Scientist: The surface this nanobody covers, on a DUF3291 domain-containing protein, is a helical patch of aromatic and aliphatic side chains, bordered by charged residues and loops.

The target sequence is: MTASAHADHLAQLNVATLRHPLDDPRMAPFVEMLDPVNAAADAAPGFVWRLVEEGTADATGLRPAGENVIVNLTVWETREALWDFTYRSGHLEVMRRRREWFERHVEAHLVLWWIPAGHLPTVGEALERLADLRAHGPSPRAFTFTSSYTAVEAAQHLQAGPPVRPGQATRSARPTSATDAAAV

The starting nanobody is: QWQLVESGGGLVQAGGSLRLSCTASGRTLSNYLVGWYRQTAGNEREWVAVILSFGRAYYADSVKGRFTISRDNAKNTVYLQMNSLKPEDTAVYYCAREGERSYEPLDMDYWGQGTPVTVSS

In silico complex, binder last:
Amino acid sequence: MTASAHADHLAQLNVATLRHPLDDPRMAPFVEMLDPVNAAADAAPGFVWRLVEEGTADATGLRPAGENVIVNLTVWETREALWDFTYRSGHLEVMRRRREWFERHVEAHLVLWWIPAGHLPTVGEALERLADLRAHGPSPRAFTFTSSYTAVEAAQHLQAGPPVRPGQATRSARPTSATDAAAV
Amino acid sequence: QWQLVESGGGLVQAGGSLRLSCTASGRTLSNYLVGWYRQTAGNEREWVAVILSFGRAYYADSVKGRFTISRDNAKNTVYLQMNSLKPEDTAVYYCAREGERSYEPLDMDYWGQGTPVTVSS
């Protein structure tokens, strides 16, 4: 029996602001994609866990971030596993149509962070990571697809120095991601 | 004013190959997500391929196994090698780079003017 060094897993939270209530007919194409896309995530190599509301198949009934805001919270073994799922063709079709269903965000709406293997994040923990990203920009504690860290880089950076400073001048990206749509 | 400039398009017979290049001036492609898109008349641009800042690449199902995206950061250039071309690959091909504060995969802020590719049957 190996005395295992724990491996870190990658946690991902995204939030999405609904343009319409989920029972509005304009949202029907999104709602119809939930089960197939969640099943694709469940079967994806390196998938660990996703948040599901008790007694349901997804998290779209939860409103911890606001009445018109849905959340998606997932855990993956590696950064590459999440990336490989993100760029699957079925998932990319949902990304292509996301503007039909979700409002643009003017600030960060997706955050990534490393957790010990076997740990499952709470929604409260995840929302704190999103707030950290919004306040300080990408850092080893809370980062993005485009400014990402490996588990080793994050561990070394946190031991070595101060956090990445916030205040980058660039405009925010588009509000919704494929992982938003896929996990909802 | 900085630009993304595509080159290498042209006319080719089905089964043939082309290599497209995307070179940037004024801004770096290094450490950014860069992709190729294509567009036929009257349709929306279609994603073809993307290469991430750390070198991992992804492809649309319609081109997987036939197309390869790569980058040469020293030349500030991204390539699309297109093999086994089909008439359905006929389109204008665009290079695109993500913005400096992208929060989403495939969220492109900067676009080239395009290079036409025609694949004859």
């Amino acid at each position: 029996m190996t005395a295992s060094a724990h491996a870190d897993h990658l946690a991902q939270l995204n939030v999405a602001t609904l343009r319409h209530p989920l029972d509005d007919p304009r949202m029907a194409p999104f709602v119809e994609m939930l089960d197939p896309v969640n099943a694709a995530a469940d079967a994806a190599p390196g998938f660990v866990w996703r948040l599901v509301e008790e007694g349901t198949a997804d998290a779209t009934g939860l409103r911890p971030a606001g009445e018109n805001v849905i959340v998606n919270l997932t855990v993956w073994e590696t950064r590459e596993a999440l990336w490989d799922f993100t760029y699957r063709s079925g998932h990319l079709e949902v990304m292509r149509r996301r503007r039909e269903w979700f409002e643009r965000h003017v600030e960060a709406h997706l955050v990534l962070w490393w957790i010990p293997a076997g740990h499952l994040p709470t929604v409260g923990e995840a929302l704190e990571r999103l707030a950290d990203l919004r306040a300080h920009g990408p850092s080893p504690r809370a980062f993005t697809f485009t400014s990402s860290y490996t588990a080793v880089e994050a561990a070394q950076h946190l031991q070595a120095g101060p956090p990445v400073r916030p205040g980058q001048a660039t405009r925010s990206a588009r509000p919704t991601s494929a992982t938003d749509a896929a996990a909802v | 004013q900085w630009q993304l400039v595509e080159s290498g398009g042209g006319l080719v017979q089905a089964g043939g190959s082309l290599r497209l290049s995307c070179t940037a001036s004024g801004r770096t492609l290094s450490n950014y997500l860069v992709g190729w898109y294509r567009q036929t008349a009257g349709n929306e641009r279609e994603w073809v391929a993307v290469i991430l800042s750390f070198g991992r690449a992804y492809y649309a199902d319609s081109v997987k196994g036939r197309f390869t995206i790569s980058r040469d950061n020293a030349k500030n250039t991204v390539y699309l090698q297109m093999n086994s071309l089909k008439p359905e690959d006929t389109a204008v091909y665009y290079c695109a780079r993500e913005g400096e504060r992208s929060y989403e995969p495939l969220d492109m802020d900067y676009w080239g003017q395009g290079t036409p590719v025609t694949v004859s049957s």

How do they meet?

Colleague: The binder's CDR2 lies against target W83, D84 and Y87, while CDR3 reaches from Y87, L92 and M95 to the neighbouring loops. Numbering is sequential along each chain, with no antibody scheme. All structures and binding outcomes here are computed estimates, and none has been measured. Each candidate is compared with the parent sequence, the best design so far.

Scientist: In CDR2, Y58 rests against target W83, D84 and Y87 and hydrogen-bonds to D84's side chain and backbone. What does Y58D do?

Colleague: It is predicted to impair binding severely, and no reliable pose emerges. Aspartate removes the ring and probably puts negative charge beside target D84. The tyrosine stays.

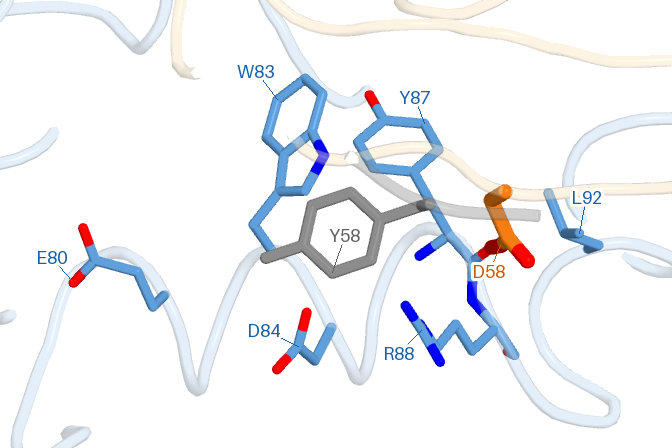
Y58D near target W83, D84 and Y87, with the old side chain gray, the new one orange and target residues blue. Throughout, dashed lines are the polar contacts of just the one model drawn; the text follows the consensus of the predictions, so the two can differ.

Scientist: E100, in CDR3, has no consistent contact with the target. What about E100P?

Colleague: That swap is predicted to be neutral and is not kept. The pose moves, but proline finds no steady partner either, suggesting that this side chain contributes little.

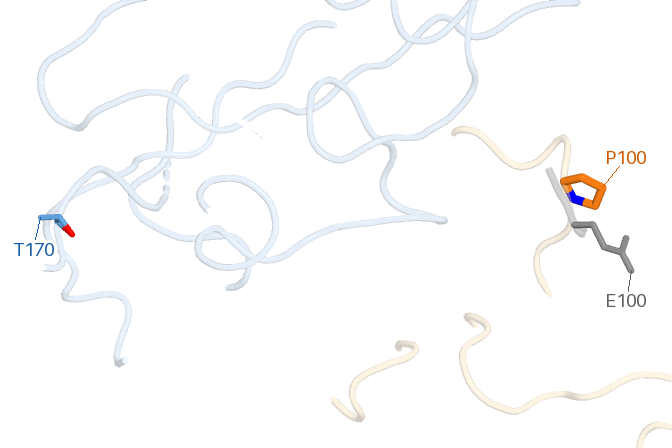
E100P shown with target T170.

Scientist: What about Y58F, at the tyrosine that contacts target W83, D84 and Y87?

Colleague: It is predicted to diminish binding, so Y58 remains. The pose is too uncertain to describe. Phenylalanine keeps the ring but lacks the hydroxyl, which suggests that hydrogen bonding to target D84 matters.

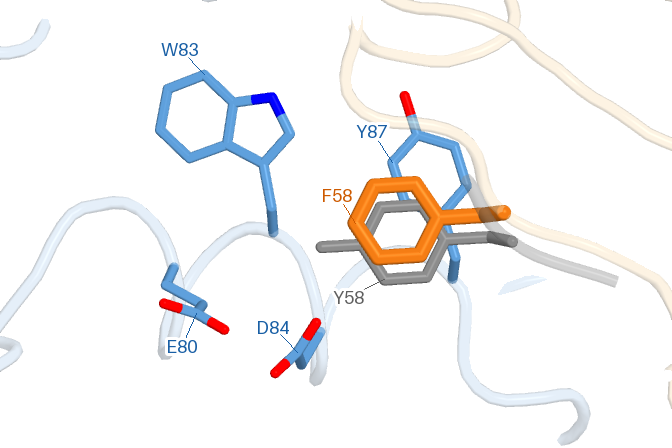
Y58F beside target W83, D84 and Y87.

Scientist: Y103, in CDR3, lies against target loop residues A108 and H109. How does Y103W fare?

Colleague: Predicted binding is essentially unchanged, and the parent sequence stands. Tryptophan meets target E107 and A108 in a shifted pose, apparently trading one loop contact for another.

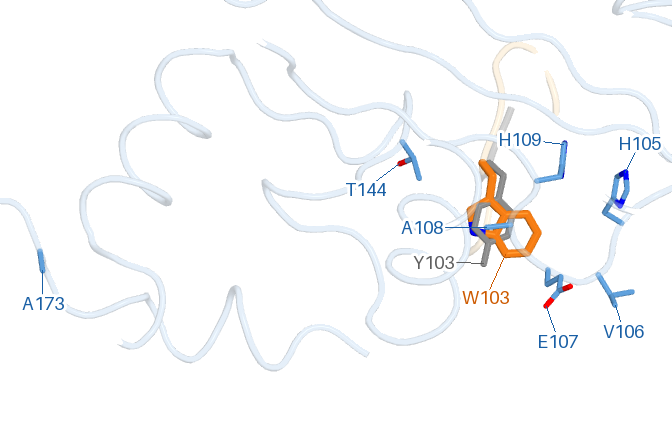
Y103W with target E107, A108 and H109.

Scientist: L52, in CDR2, touches the rings of target W83 and Y87. What happens with L52V?

Colleague: It is predicted to improve binding and joins the parent sequence. Valine touches the same rings, while the pose adjusts and binder E104 stops packing against target H109. A shorter hydrophobic side chain may fit more comfortably, though the contacts alone don't explain the gain.

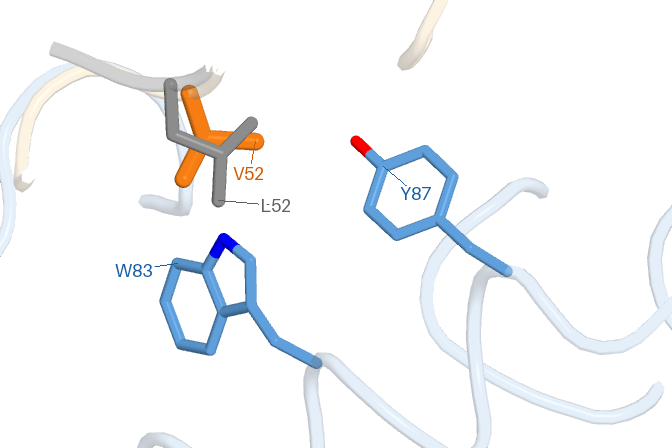
L52V against target W83 and Y87.

Scientist: N31, in CDR1, only grazes target T146 and R174. And N31G?

Colleague: It is predicted to be neutral, so N31 is retained. Glycine still brushes target T146, and the asparagine probably offers little to lose.

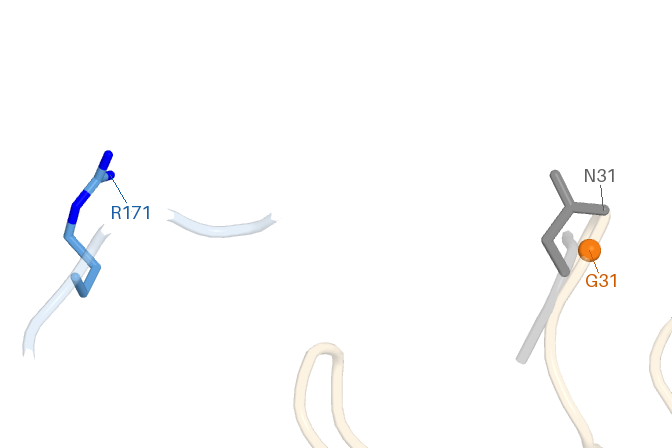
N31G shown with target R171.

Scientist: L106, in CDR3, sits against target Y87 and L92. What comes of L106K?

Colleague: This candidate is predicted to destabilize the complex greatly and is dropped. Lysine touches target L92 and M95 but leaves Y87. A charge on this hydrophobic patch probably costs more than is recovered by a salt bridge gained between binder E44 and target R96.

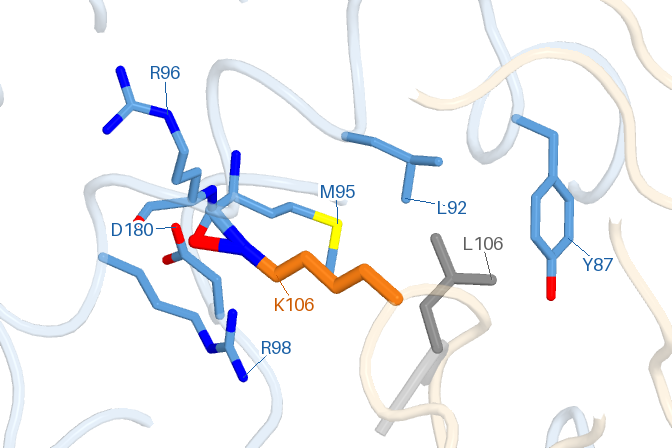
L106K among target Y87, L92 and M95.

Scientist: Y58 still contacts target W83, D84 and Y87. How about Y58L?

Colleague: It is predicted to be strongly deleterious, and tyrosine stays. Leucine reaches only target Y87. The pose shifts: binder V50 and V52 lose target Y87, and framework W47 loses target L92, although binder F54 and R56 pick up target F145 and W83, respectively. Tyrosine's ring and hydroxyl together seem to position CDR2.

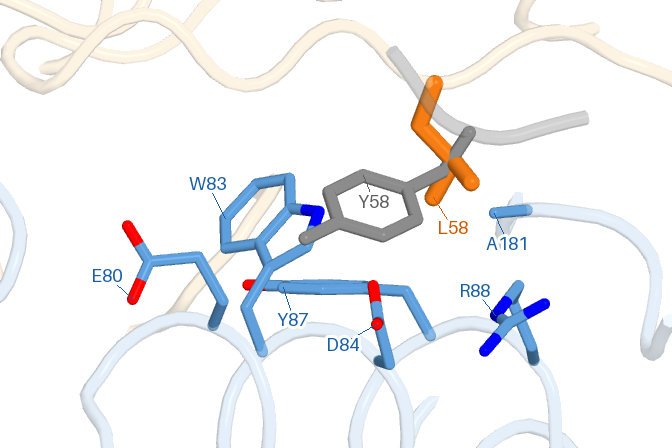
Y58L near target W83, D84 and Y87.

Scientist: Y103 now lies along target V106, E107 and A108, and its backbone hydrogen-bonds to target H109 and A178. What does Y103K do?

Colleague: It is predicted to be neutral and is not adopted. In a shifted pose, lysine hydrogen-bonds to the backbone of target V106 and lies along E107, A108 and H109. Binder E44 gains a salt bridge to target R96, and binder E104 touches target H109. This loop seems to accept varied large side chains.

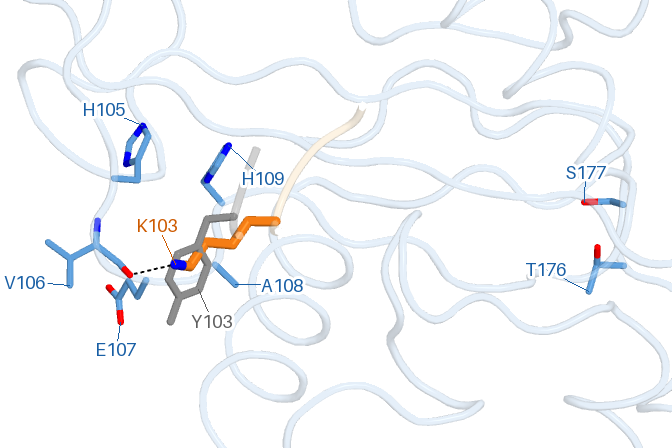
Y103K alongside target V106, E107, A108 and H109.

Scientist: In the parent sequence, P105 of CDR3 touches target A178. What about P105L?

Colleague: It is predicted to boost binding and is carried forward. Leucine contacts target T86, Y87 and T179, and its backbone hydrogen-bonds to target R98. Reaching the helical patch may be what helps in this setting.

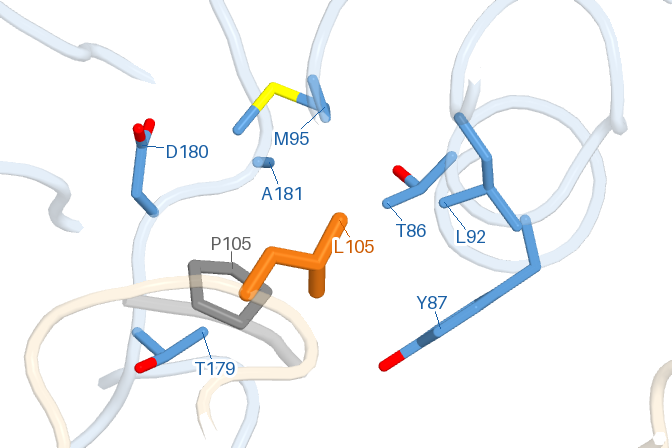
P105L with target T86, Y87 and T179.

Scientist: Its neighbour E104 forms salt bridges with target R98 and R99 and hydrogen-bonds to the backbone of target H105. How does E104A fare?

Colleague: It is predicted to impair binding, so glutamate stays. Alanine makes no lasting contact. Binder Y103 trades target E107 for H109, binder L106 gains target M95, and binder D107 pairs with target R98. These adjustments apparently cannot replace glutamate's interactions.

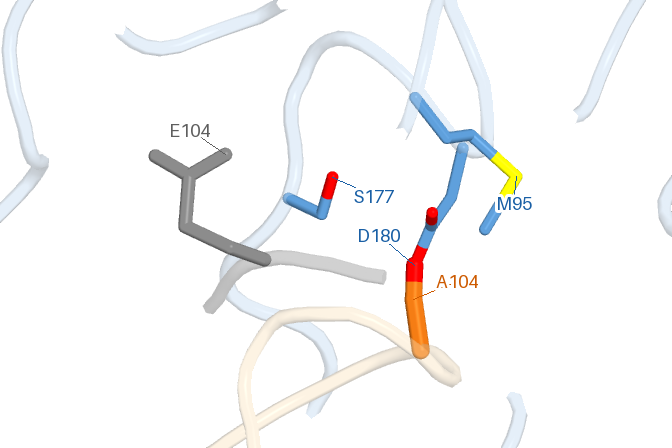
E104A with target M95, S177 and D180, the old binder superimposed on the new pose.

Scientist: V52 rests on target W83 and Y87. What happens with V52W?

Colleague: It is predicted to diminish binding and is set aside. Tryptophan keeps those partners, adds target F145 and T146, and hydrogen-bonds to Y87. As the pose moves, binder W47 and E104 gain target Y87 and A178, respectively. However, binder E98 loses its hydrogen bond to target T146, and E104 its salt bridge to target R99. The bulk may displace useful interactions elsewhere.

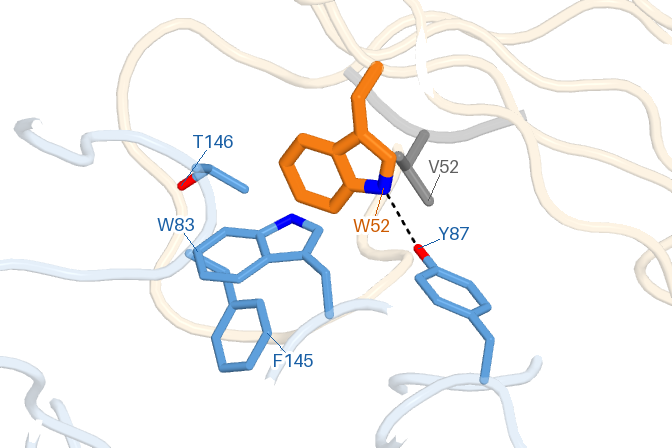
V52W among target W83, Y87, F145 and T146.

Scientist: And E104T, at the glutamate paired with target R98 and R99?

Colleague: It is predicted to be deleterious, leaving the parent sequence unchanged. Threonine touches target H109 in a shifted pose. Binder E44 and W47 gain target R96 and Y87, respectively, while binder E98 loses its hydrogen bond to target T146 and binder Y103 leaves target V106. Together with alanine, this suggests that the negative charge is useful here.

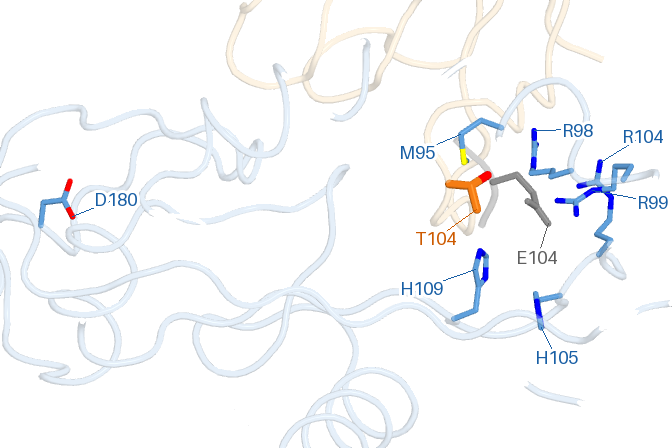
E104T near target R98, R99 and H109.

Scientist: What does V52Q do where valine meets target W83 and Y87?

Colleague: It is predicted to destabilize the complex severely and is discarded. There is no dependable pose to inspect, but a polar amide may be poorly suited to this aromatic surface.

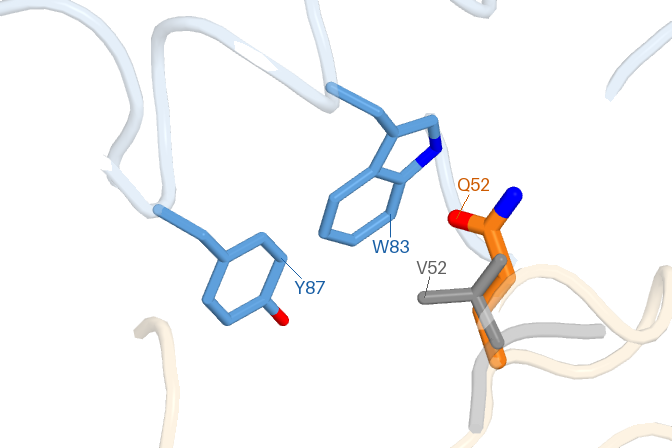
V52Q with target W83 and Y87.

Scientist: S53, in CDR2, makes only glancing contact with target S148. How about S53H?

Colleague: It is predicted to be beneficial and enters the parent sequence. Histidine hydrogen-bonds to target S148, though binder E98 loses its hydrogen bond to target T146. The longer side chain probably spans a gap that serine cannot.

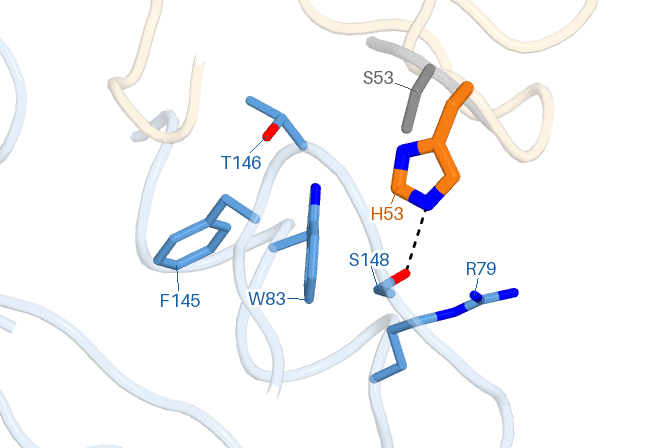
S53H near target W83, T146 and S148.

Scientist: With V52 still against target W83 and Y87, what comes of V52T?

Colleague: It is predicted to impair binding greatly, so valine remains. Threonine keeps target W83 but loses Y87, while binder E98 regains its hydrogen bond to target T146. Because threonine is shaped much like valine, the likely cost is a hydroxyl where a methyl group suits the rings.

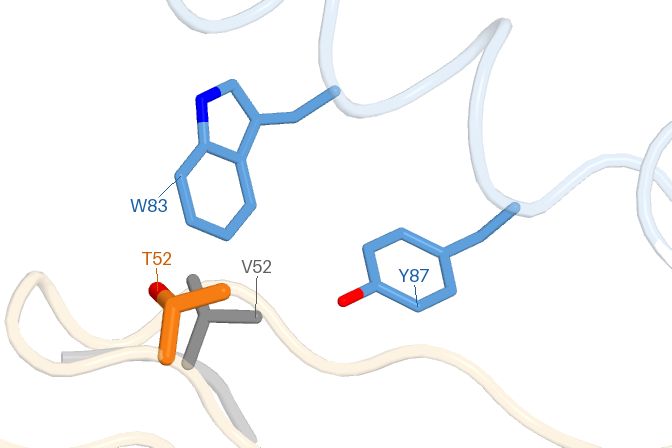
V52T beside target W83 and Y87.

Scientist: L105 now touches target M95 and F145, and its backbone hydrogen-bonds to target T179. What about the reversal, L105P?

Colleague: It is predicted to be neutral, and leucine is kept. In a shifted pose, proline contacts target T86, Y87 and M95, with a backbone hydrogen bond to Y87. Binder R101 gains target P175, and binder L106 gains target L92. With binder H53 present, either residue reaches the helical patch, so leucine's earlier advantage may depend on context.

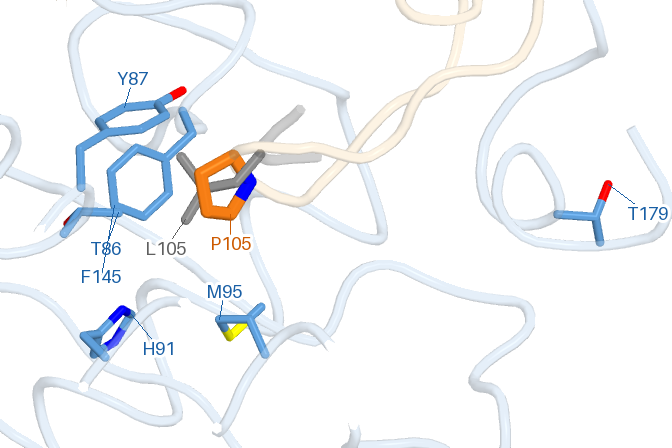
L105P among target T86, Y87, M95 and F145.

Scientist: Which design is best overall?

Colleague: The one carrying L52V+S53H+P105L. It is predicted to improve binding greatly over the start, with moderate confidence in the modelled interface.

Its sequence is: QWQLVESGGGLVQAGGSLRLSCTASGRTLSNYLVGWYRQTAGNEREWVAVIVHFGRAYYADSVKGRFTISRDNAKNTVYLQMNSLKPEDTAVYYCAREGERSYELLDMDYWGQGTPVTVSS

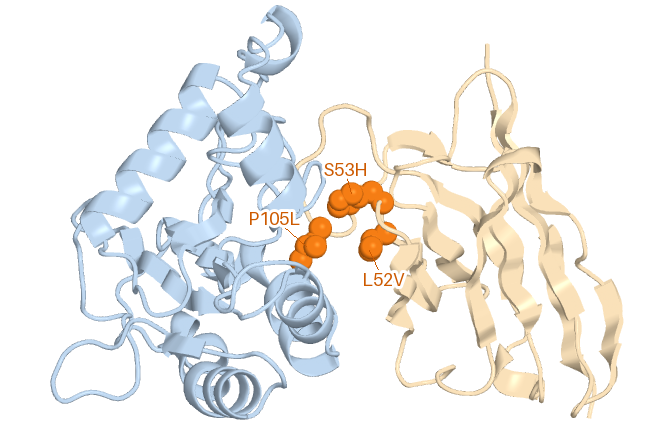
The final complex, with the target pale blue, the binder pale orange and the side chains of L52V+S53H+P105L as orange spheres.

Scientist: So what does this target want from a binder?

Colleague: The predictions favor hydrophobic cover over target W83 and Y87, supplied by binder W47, V50, V52, F54, Y58 and L106. At binder position 52 they favor compact, nonpolar valine, and at 58 tyrosine, whose hydroxyl can bond to target D84. Around that core, binder R56 forms a salt bridge with target D84, and binder H53 hydrogen-bonds to target S148.

In CDR3 they favor leucine at 106 and a nonpolar residue at 105 that reaches the helical patch. Glutamate is preferred at 104, although in the final model it rests against target T179 without the earlier salt bridges, so the reason is uncertain. Binder positions 31, 100 and 103 tolerate the swaps tried. The changes to avoid, by these predictions, are bulk or polarity at 52, replacing Y58, a small uncharged residue at 104, and lysine at 106.